Interviewer: We have a 93-residue minibinder and its target, a putative PDDEXK endonuclease from Endozoicomonas.

The target sequence is MSINSRQKGAAAEREFCKELLSLADIKLVRNLEQTRSGGFDLIPENQAQAQSWPWAIEVKRYASVTDSKIHGWLKQAVEQAELADKTPVLAYRADRQEWKVMLPVGQWNITPVPRGVEAYQWVTVDMGLASVVLAGSLNLQTTESMHRR

The starting design is MAKYRVEAESFNPKGGLSIYVRLKKKESGGETRPAEARLHSLEALSEEELDEIFERIAHLLVSALGPDEGTEEIAEEIAEALREEYRRLRRRR

The two are predicted to dock like this:
């Protein structure tokens, strides 16, 4: 990974966080203490919020976006979320397009279920709906902590 | 549901069925920002799983309207509309 790629990734994260702050009044910052997993976790600056923050957000900003790229980014997001014991989220944006956010809505009770991307029912939403979902975790325990049992 | 319109459109470029769904609210002077979602890979799901997902998506869409506007009754109406749209679209495949 080049230095330019790292700088572009940080800029993309700042852009995403600025949008989320504007929409939901949540200030996410890069967690510099967790740099070993190939990126910085985005966590609330507020300590109480950060302790209950369940999302591992992977952010991608590219000139163009294809289904093949999205699938690769989802795989990366799932891998990073599993390492952090969090729920995966993918935010991506192509040039001249709005942000799109892919969120799990629930998990399938399908057995045997492969781990990874297929373990989740994905929904793609705009930033407005995403801001509601992401902020909702701070006021209410979500149901995704309960698995198929 | 006179104030709301559910728009659903099948999107299937690679053999997976997805539904793009949009909830619009009409008010005097214009529309509020739509709540919208794209559900992926729906044909892999059983009828029971589809019912559960449509209920969850309906509640998610309603949550974007704000606490004063989101009600269980509206969510139930959206979920039923999604189920009807899915049945209609699936019969064309």
């Amino acid at each position: 990974m080049s230095i330019n790629s790292r700088q572009k990734g940080a800029a993309a994260e700042r852009e995403f966080c600025k949008e989320l702050l504007s929409l939901a009044d949540i200030k996410l910052v890069r967690n510099l203490e967790q740099t070993r997993s190939g990126g910085f976790d985005l966590i609330p600056e507020n300590q109480a919020q950060a302790q209950s923050w369940p999302w591992a957000i992977e952010v991608k900003r590219y000139a163009s976006v294809t289904d093949s790229k999205i699938h690769g980014w989802l795989k990366q997001a799932v891998e990073q979320a599993e390492l952090a014991d969090k729920t995966p989220v993918l935010a991506y944006r192509a040039d001249r397009q709005e942000w799109k956010v892919m969120l799990p809505v629930g998990q399938w009770n399908i057995t045997p279920v492969p781990r990874g991307v297929e373990a989740y029912q994905w929904v793609t939403v705009d930033m407005g709906l995403a801001s509601v979902v992401l902020a909702g975790s701070l006021n209410l325990q979500t149901t995704e902590s309960m698995h198929r049992r | 549901m006179a104030k709301y319109r559910v728009e659903a459109e099948s999107f299937n470029p690679k053999g997976g069925l997805s539904i793009y769904v949009r909830l619009k609210k009409k008010e005097s002077g214009g529309e509020t920002r739509p709540a919208e979602a794209r559900l992926h890979s729906l044909e892999a799901l059983s009828e029971e799983e589809l019912d559960e997902i449509f209920e969850r998506i309906a509640h998610l869409l309603v949550s974007a309207l704000g606490p004063d506007e989101g009600t269980e009754e509206i969510a139930e109406e959206i979920a039923e509309a999604l189920r009807e749209e899915y049945r209609r679209l699936r019969r064309r495949r």

How does it sit?

Designer: Nothing here is measured in a lab: structures and outcomes alike are computed. The binder's third strand runs alongside a target strand, with a backbone hydrogen bond from binder Arg38 to target Thr124. Binder His40 hydrogen bonds to target Gln121 and Thr124 and rests against Met102, Trp122 and Val123. The binder's first helix covers a nonpolar patch formed by target Val105, Trp108, Val123, Leu129 and Val133. This design is our initial reference, and any better one replaces it.

Interviewer: What does Glu36Gln/Ala37Ile do to the binder?

Designer: Both sit on the third strand, Glu36 grazing target Thr124 through Asp126 and Leu129, and Ala37 grazing Val123 through Val125. The design is a much poorer predicted binder, with no reliable pose. Isoleucine may crowd the strand pairing, but the two substitutions cannot be separated.

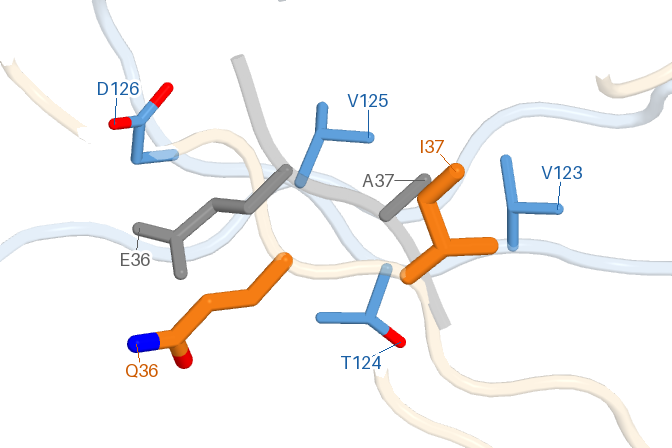
Glu36Gln/Ala37Ile near target Val123 to Asp126, with old side chains gray, new ones orange and target residues blue. These views use one predicted model apiece and draw its polar contacts as dashes; the text goes by what most predictions agree on, which may be fewer bonds.

Interviewer: And Ala37Ser by itself?

Designer: This adds only a hydroxyl to the methyl beside target Val123 through Val125. The result is a far poorer predicted binder that finds no convincing placement. Alanine probably occupies a snug, nonpolar space where a hydroxyl would lack a partner.

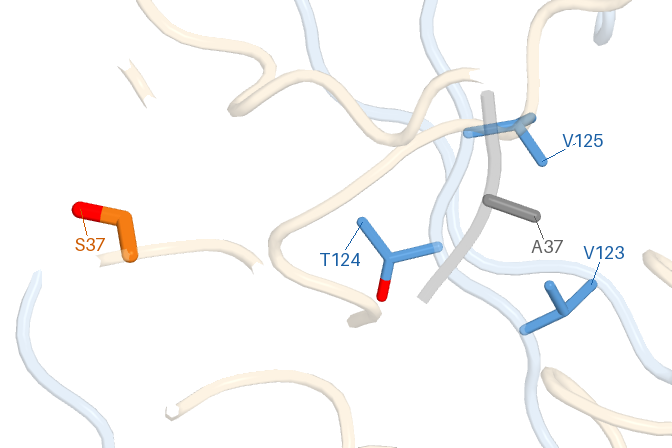
Ala37Ser laid onto the earlier pose, beside target Val123, Thr124 and Val125.

Interviewer: What about Ala37Arg/Leu60Glu?

Designer: Besides that alanine, it replaces a helix leucine resting on target Leu129 and Val133. It is a much poorer predicted binder, and its pose is uncertain. Both substitutions put charge against nonpolar surface, so either could be responsible.

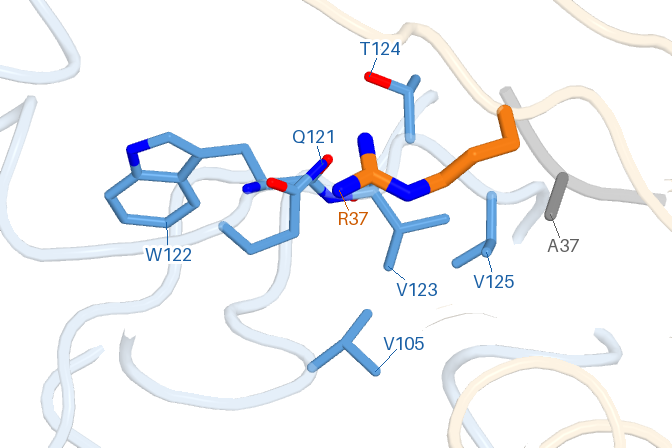
Ala37Arg laid onto the earlier pose, near target Val105 and Gln121 to Val125.

Interviewer: How does Pro13Lys/Arg56Leu fare?

Designer: Pro13, on the first strand, has no consistent target contact, while Arg56, on the helix, leans on target Val105. This is a better predicted binder and becomes the reference. Lys13 forms a salt bridge with target Asp67, and Leu56 just brushes Gly106. The new charge pair is a plausible reason, though removing a charge beside the nonpolar patch could also help.

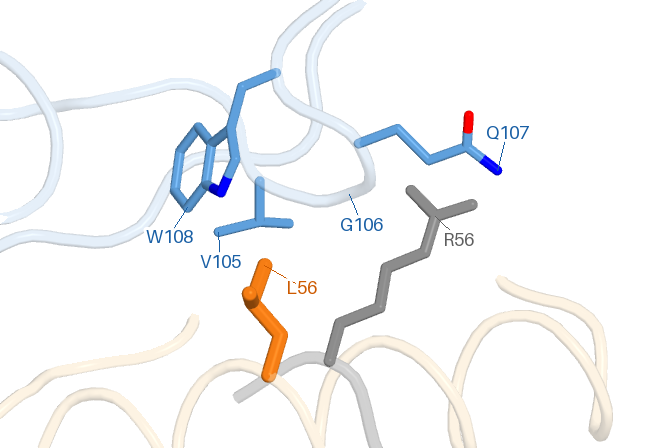
Arg56Leu beside target Val105, Gly106, Gln107 and Trp108.

Interviewer: What happens with Ala37Gly/Leu61Pro?

Designer: Ala37 lies by the target strand, and Leu61, on the helix, lightly touches target Leu129. We get a far poorer predicted binder with no trustworthy pose. Glycine may loosen the strand, and proline may break the helix.

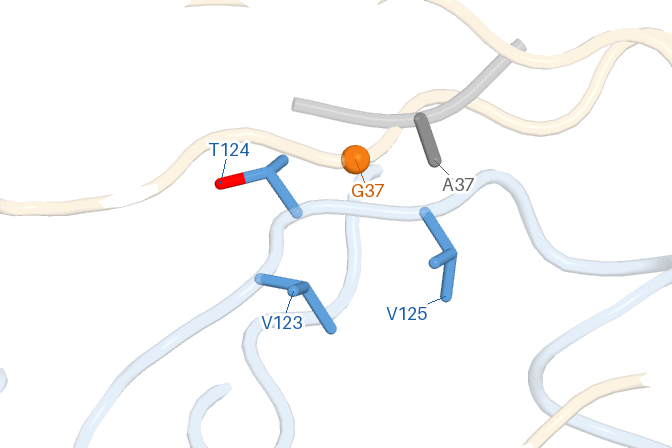
Ala37Gly beside target Val123, Thr124 and Val125.

Interviewer: And Ile53Met/Leu60Ile?

Designer: In the reference helix, Ile53 contacts target Val105, and Leu60 spans Leu129, Val132 and Val133. The design is a poorer predicted binder. Met53 lies against Gln121 instead, and Ile60 reaches only Leu129. Both remain nonpolar, so shape probably matters here, though neither substitution is isolated.

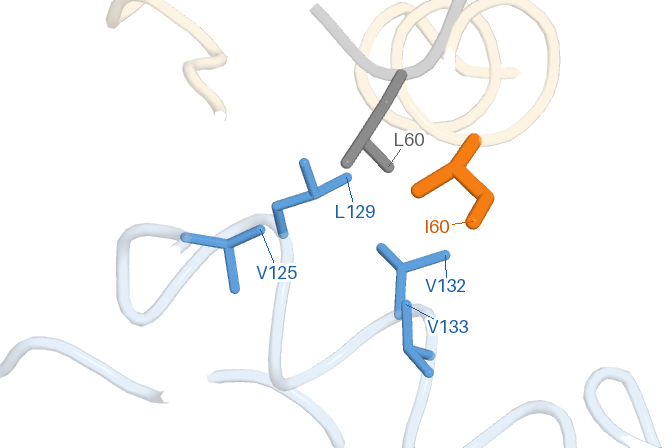
Leu60Ile near target Val125, Leu129, Val132 and Val133.

Interviewer: What does Glu36Thr do?

Designer: It replaces the glutamate skimming target Thr124 through Asp126 and Leu129, and gives a poorer predicted binder. Thr36 makes a backbone hydrogen bond with target Asp126. Binder Leu39 settles against Val123, but Ala35 loses its contact with Leu129. Losing a negative charge near target Lys100 may be the cost.

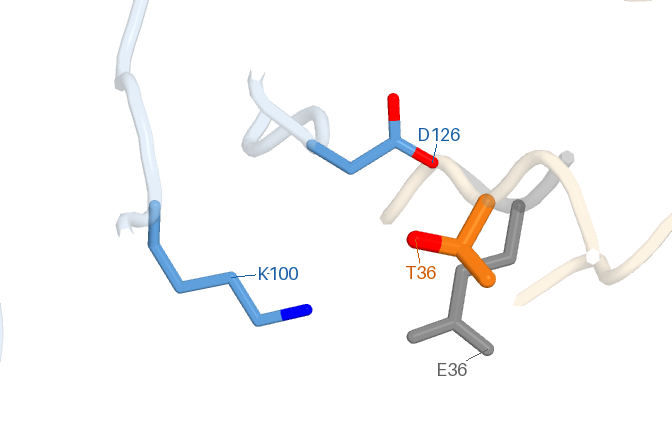
Glu36Thr with target Lys100 and Asp126.

Interviewer: And Leu39Phe?

Designer: Leu39, on the third strand, makes only glancing contact with target Trp122 and Val123. This is a much poorer predicted binder, without a dependable pose. The light contacts do not explain that, though there may be no room for a rigid ring.

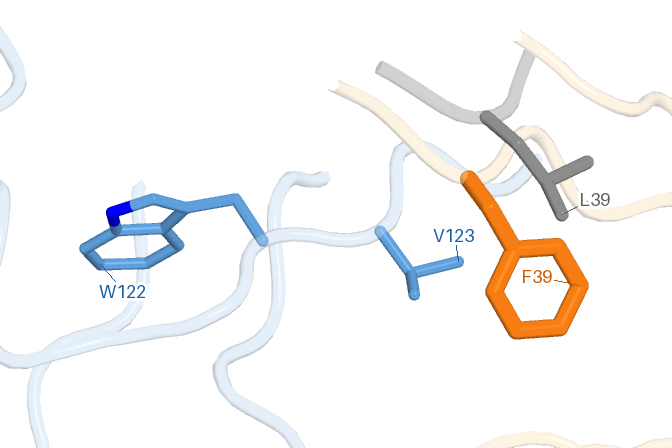
Leu39Phe beside target Trp122 and Val123.

Interviewer: What about Tyr4Val?

Designer: Tyr4 is on the first strand, with no lasting target contact. The design is about as good a predicted binder as the reference, which stays. Valine makes no lasting contact either, and it suits a strand, so the interface probably hardly notices.

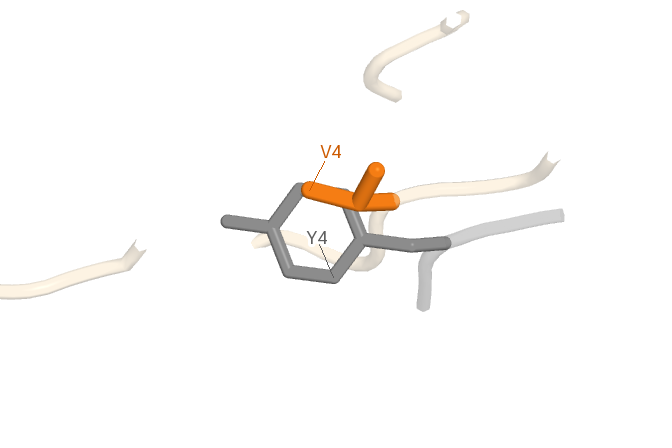
Tyr4Val, with no target residue close enough to be drawn.

Interviewer: How does Glu36Asn compare?

Designer: It puts a shorter, neutral side chain where glutamate grazes the target around Asp126. The outcome is a far poorer predicted binder. Asn36 touches and hydrogen bonds to Asp126, but the pose shifts, and binder His40 loses the backbone hydrogen bond it has with target Trp122 in the reference. One local bond apparently cannot make up for disturbed strand pairing, and the charge is gone again.

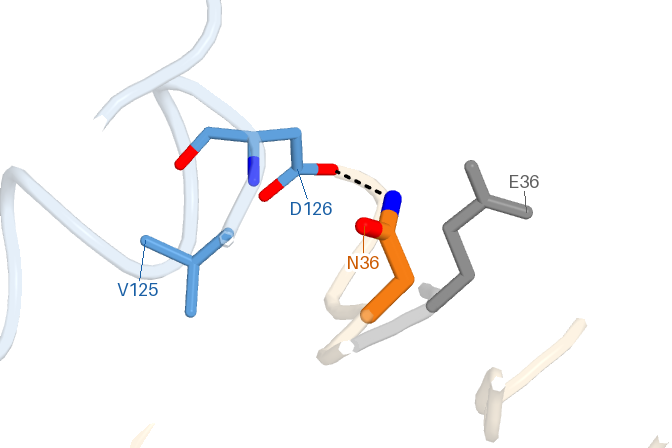
Glu36Asn beside target Val125 and Asp126.

Interviewer: What happens with Ala35Ile/Ala37Glu?

Designer: Both alanines belong to the third strand, Ala35 against target Leu129 and Ala37 near Val123 through Val125. It is a much poorer predicted binder, and no clear pose emerges. Glutamate in the apparently tight space at 37 could suffice, so we learn little about Ile35.

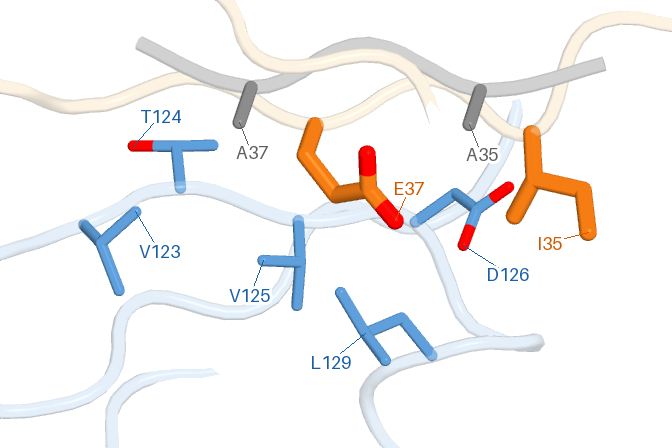
Ala35Ile/Ala37Glu near target Val123 to Asp126 and Leu129.

Interviewer: And Ala35Pro/Ala37Arg?

Designer: The same alanines change, beside target Leu129 and the target strand. This too is a far poorer predicted binder with no settled pose. Proline lacks the backbone NH that strands use for pairing, and arginine is probably too large, but their effects are entangled.

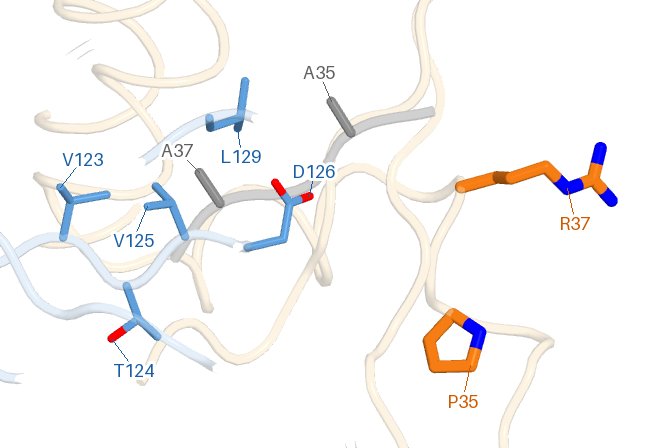
Ala35Pro/Ala37Arg laid onto the earlier pose, near target Val123 to Asp126 and Leu129.

Interviewer: What about Ala35Val/Glu36His?

Designer: Ala35 rests on target Leu129, which Glu36 grazes along with Thr124 through Asp126. The pair makes a much poorer predicted binder. Val35 still touches Leu129, but the pose moves. His36 takes over the backbone bond to Thr124, binder Arg38 pairs with Trp122 instead, and His40 loses both its bond and its packing with Trp122. The strand seems to have slipped by two residues, and either substitution might cause that.

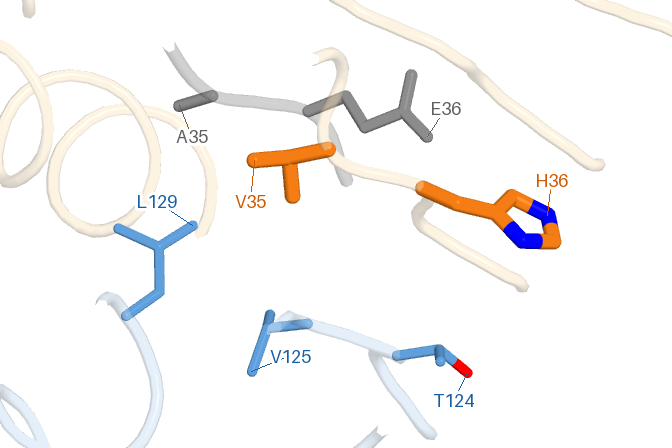
Ala35Val/Glu36His with the old binder laid onto the new pose, near target Thr124, Val125 and Leu129.

Interviewer: How does Arg38Ile fare?

Designer: Arg38 pairs with target Thr124 through its backbone. The design is a better predicted binder, and we carry it forward as the reference. Ile38 keeps the same bond, so the contacts do not explain the gain. Isoleucine branches close to the backbone and favors strands, which may steady the pairing.

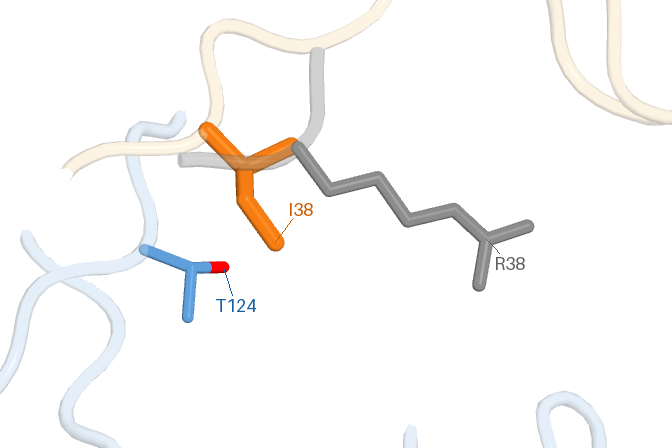
Arg38Ile opposite target Thr124.

Interviewer: And Ala35Ser/Ala44Arg?

Designer: Ala35 contacts target Leu129, and Ala44, in the loop after the third strand, just reaches Trp108. Together they give a better predicted binder, which becomes the reference. Ser35 keeps the Leu129 contact. Arg44 lies against Trp108, forms a salt bridge with target Glu118, and hydrogen bonds to Gln121 and the backbones of Glu118 and Tyr120. Arginine's long stem and charged tip suit this mixed surface, making it the likely contributor, though it is never tested alone.

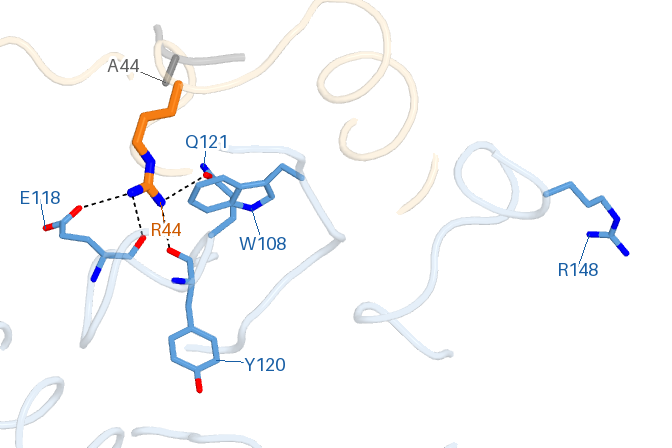
Ala44Arg among target Trp108, Glu118, Tyr120, Gln121 and Arg148.

Interviewer: What does Arg33Gly/Ser41Tyr do?

Designer: Both are loop residues. Arg33 has no regular target contact, while Ser41 makes a backbone hydrogen bond with target Gln121. It is a far poorer predicted binder whose pose cannot be trusted. Tyrosine may crowd Gln121, or glycine may make its loop too flexible.

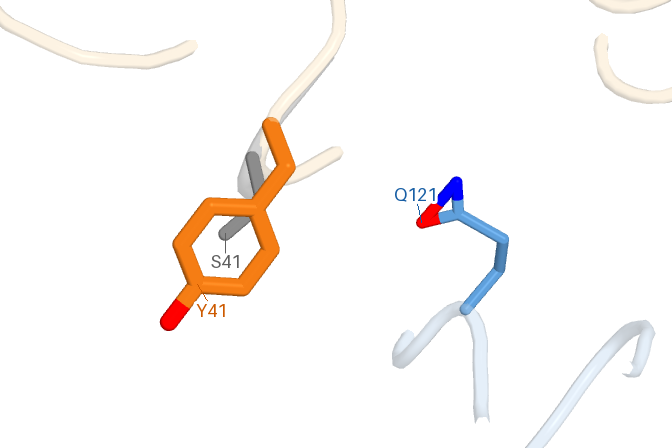
Ser41Tyr beside target Gln121.

Interviewer: And Lys13Arg?

Designer: Lys13 forms the salt bridge with target Asp67. This design is a poorer predicted binder. Arg13 keeps the bridge, but binder Arg44 loses its hydrogen bond to target Gln121. The bulkier tip may nudge the binder, although the contacts show no direct link.

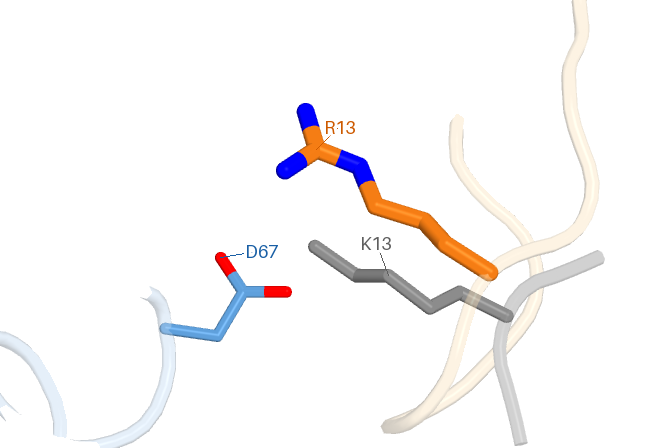
Lys13Arg with target Asp67.

Interviewer: Which design is best overall?

Designer: The one carrying Pro13Lys/Ala35Ser/Arg38Ile/Ala44Arg/Arg56Leu. It is a far better predicted binder than the start, with a confidently modelled interface.

Its sequence is MAKYRVEAESFNKKGGLSIYVRLKKKESGGETRPSEAILHSLERLSEEELDEIFELIAHLLVSALGPDEGTEEIAEEIAEALREEYRRLRRRR

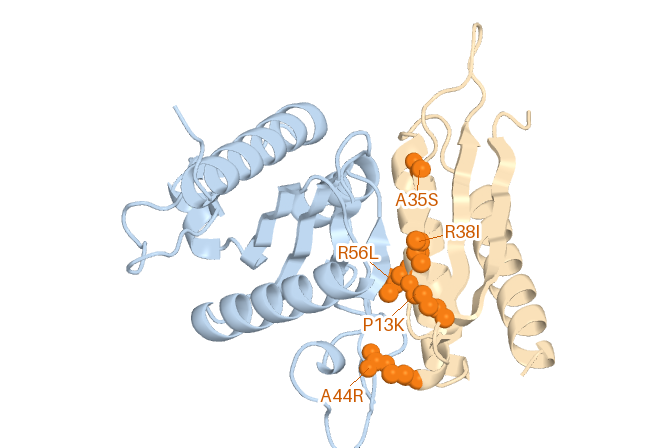
The final complex, with the target pale blue, the binder pale orange and side chains that differ from the start as orange spheres.

Interviewer: So what does this target want from a binder?

Designer: The predictions favor a strand held in register against target Gln121 through Asp126. Binder Ile38 pairs with Thr124, His40 pairs with Trp122 and adds side-chain contacts, and Ser41 bonds to Gln121. They favor alanine at 37, since every design changing it loses its pose, along with leucine at 39 and a small residue at 35.

Beside that strand, they favor well-fitted nonpolar side chains: binder Leu45 on target Trp108, Ile53 and Leu56 on Val105, Ile57 on Val123, and Leu60 among Leu129, Val132, Val133 and Leu140. Around the edges, the best design matches charges, with binder Lys13 meeting target Asp67, Arg44 meeting Glu118, and Glu36 meeting Lys100.

They argue against extra bulk at 39, a hydroxyl at 37, replacing Glu36 and swapping Lys13 for arginine. Less certainly, because those substitutions come in pairs, they disfavor charge on the nonpolar patch, a large residue at 41, and proline or glycine in the interface strand or helix. Above all, avoid anything that shifts the strand pairing, even if it adds a local hydrogen bond.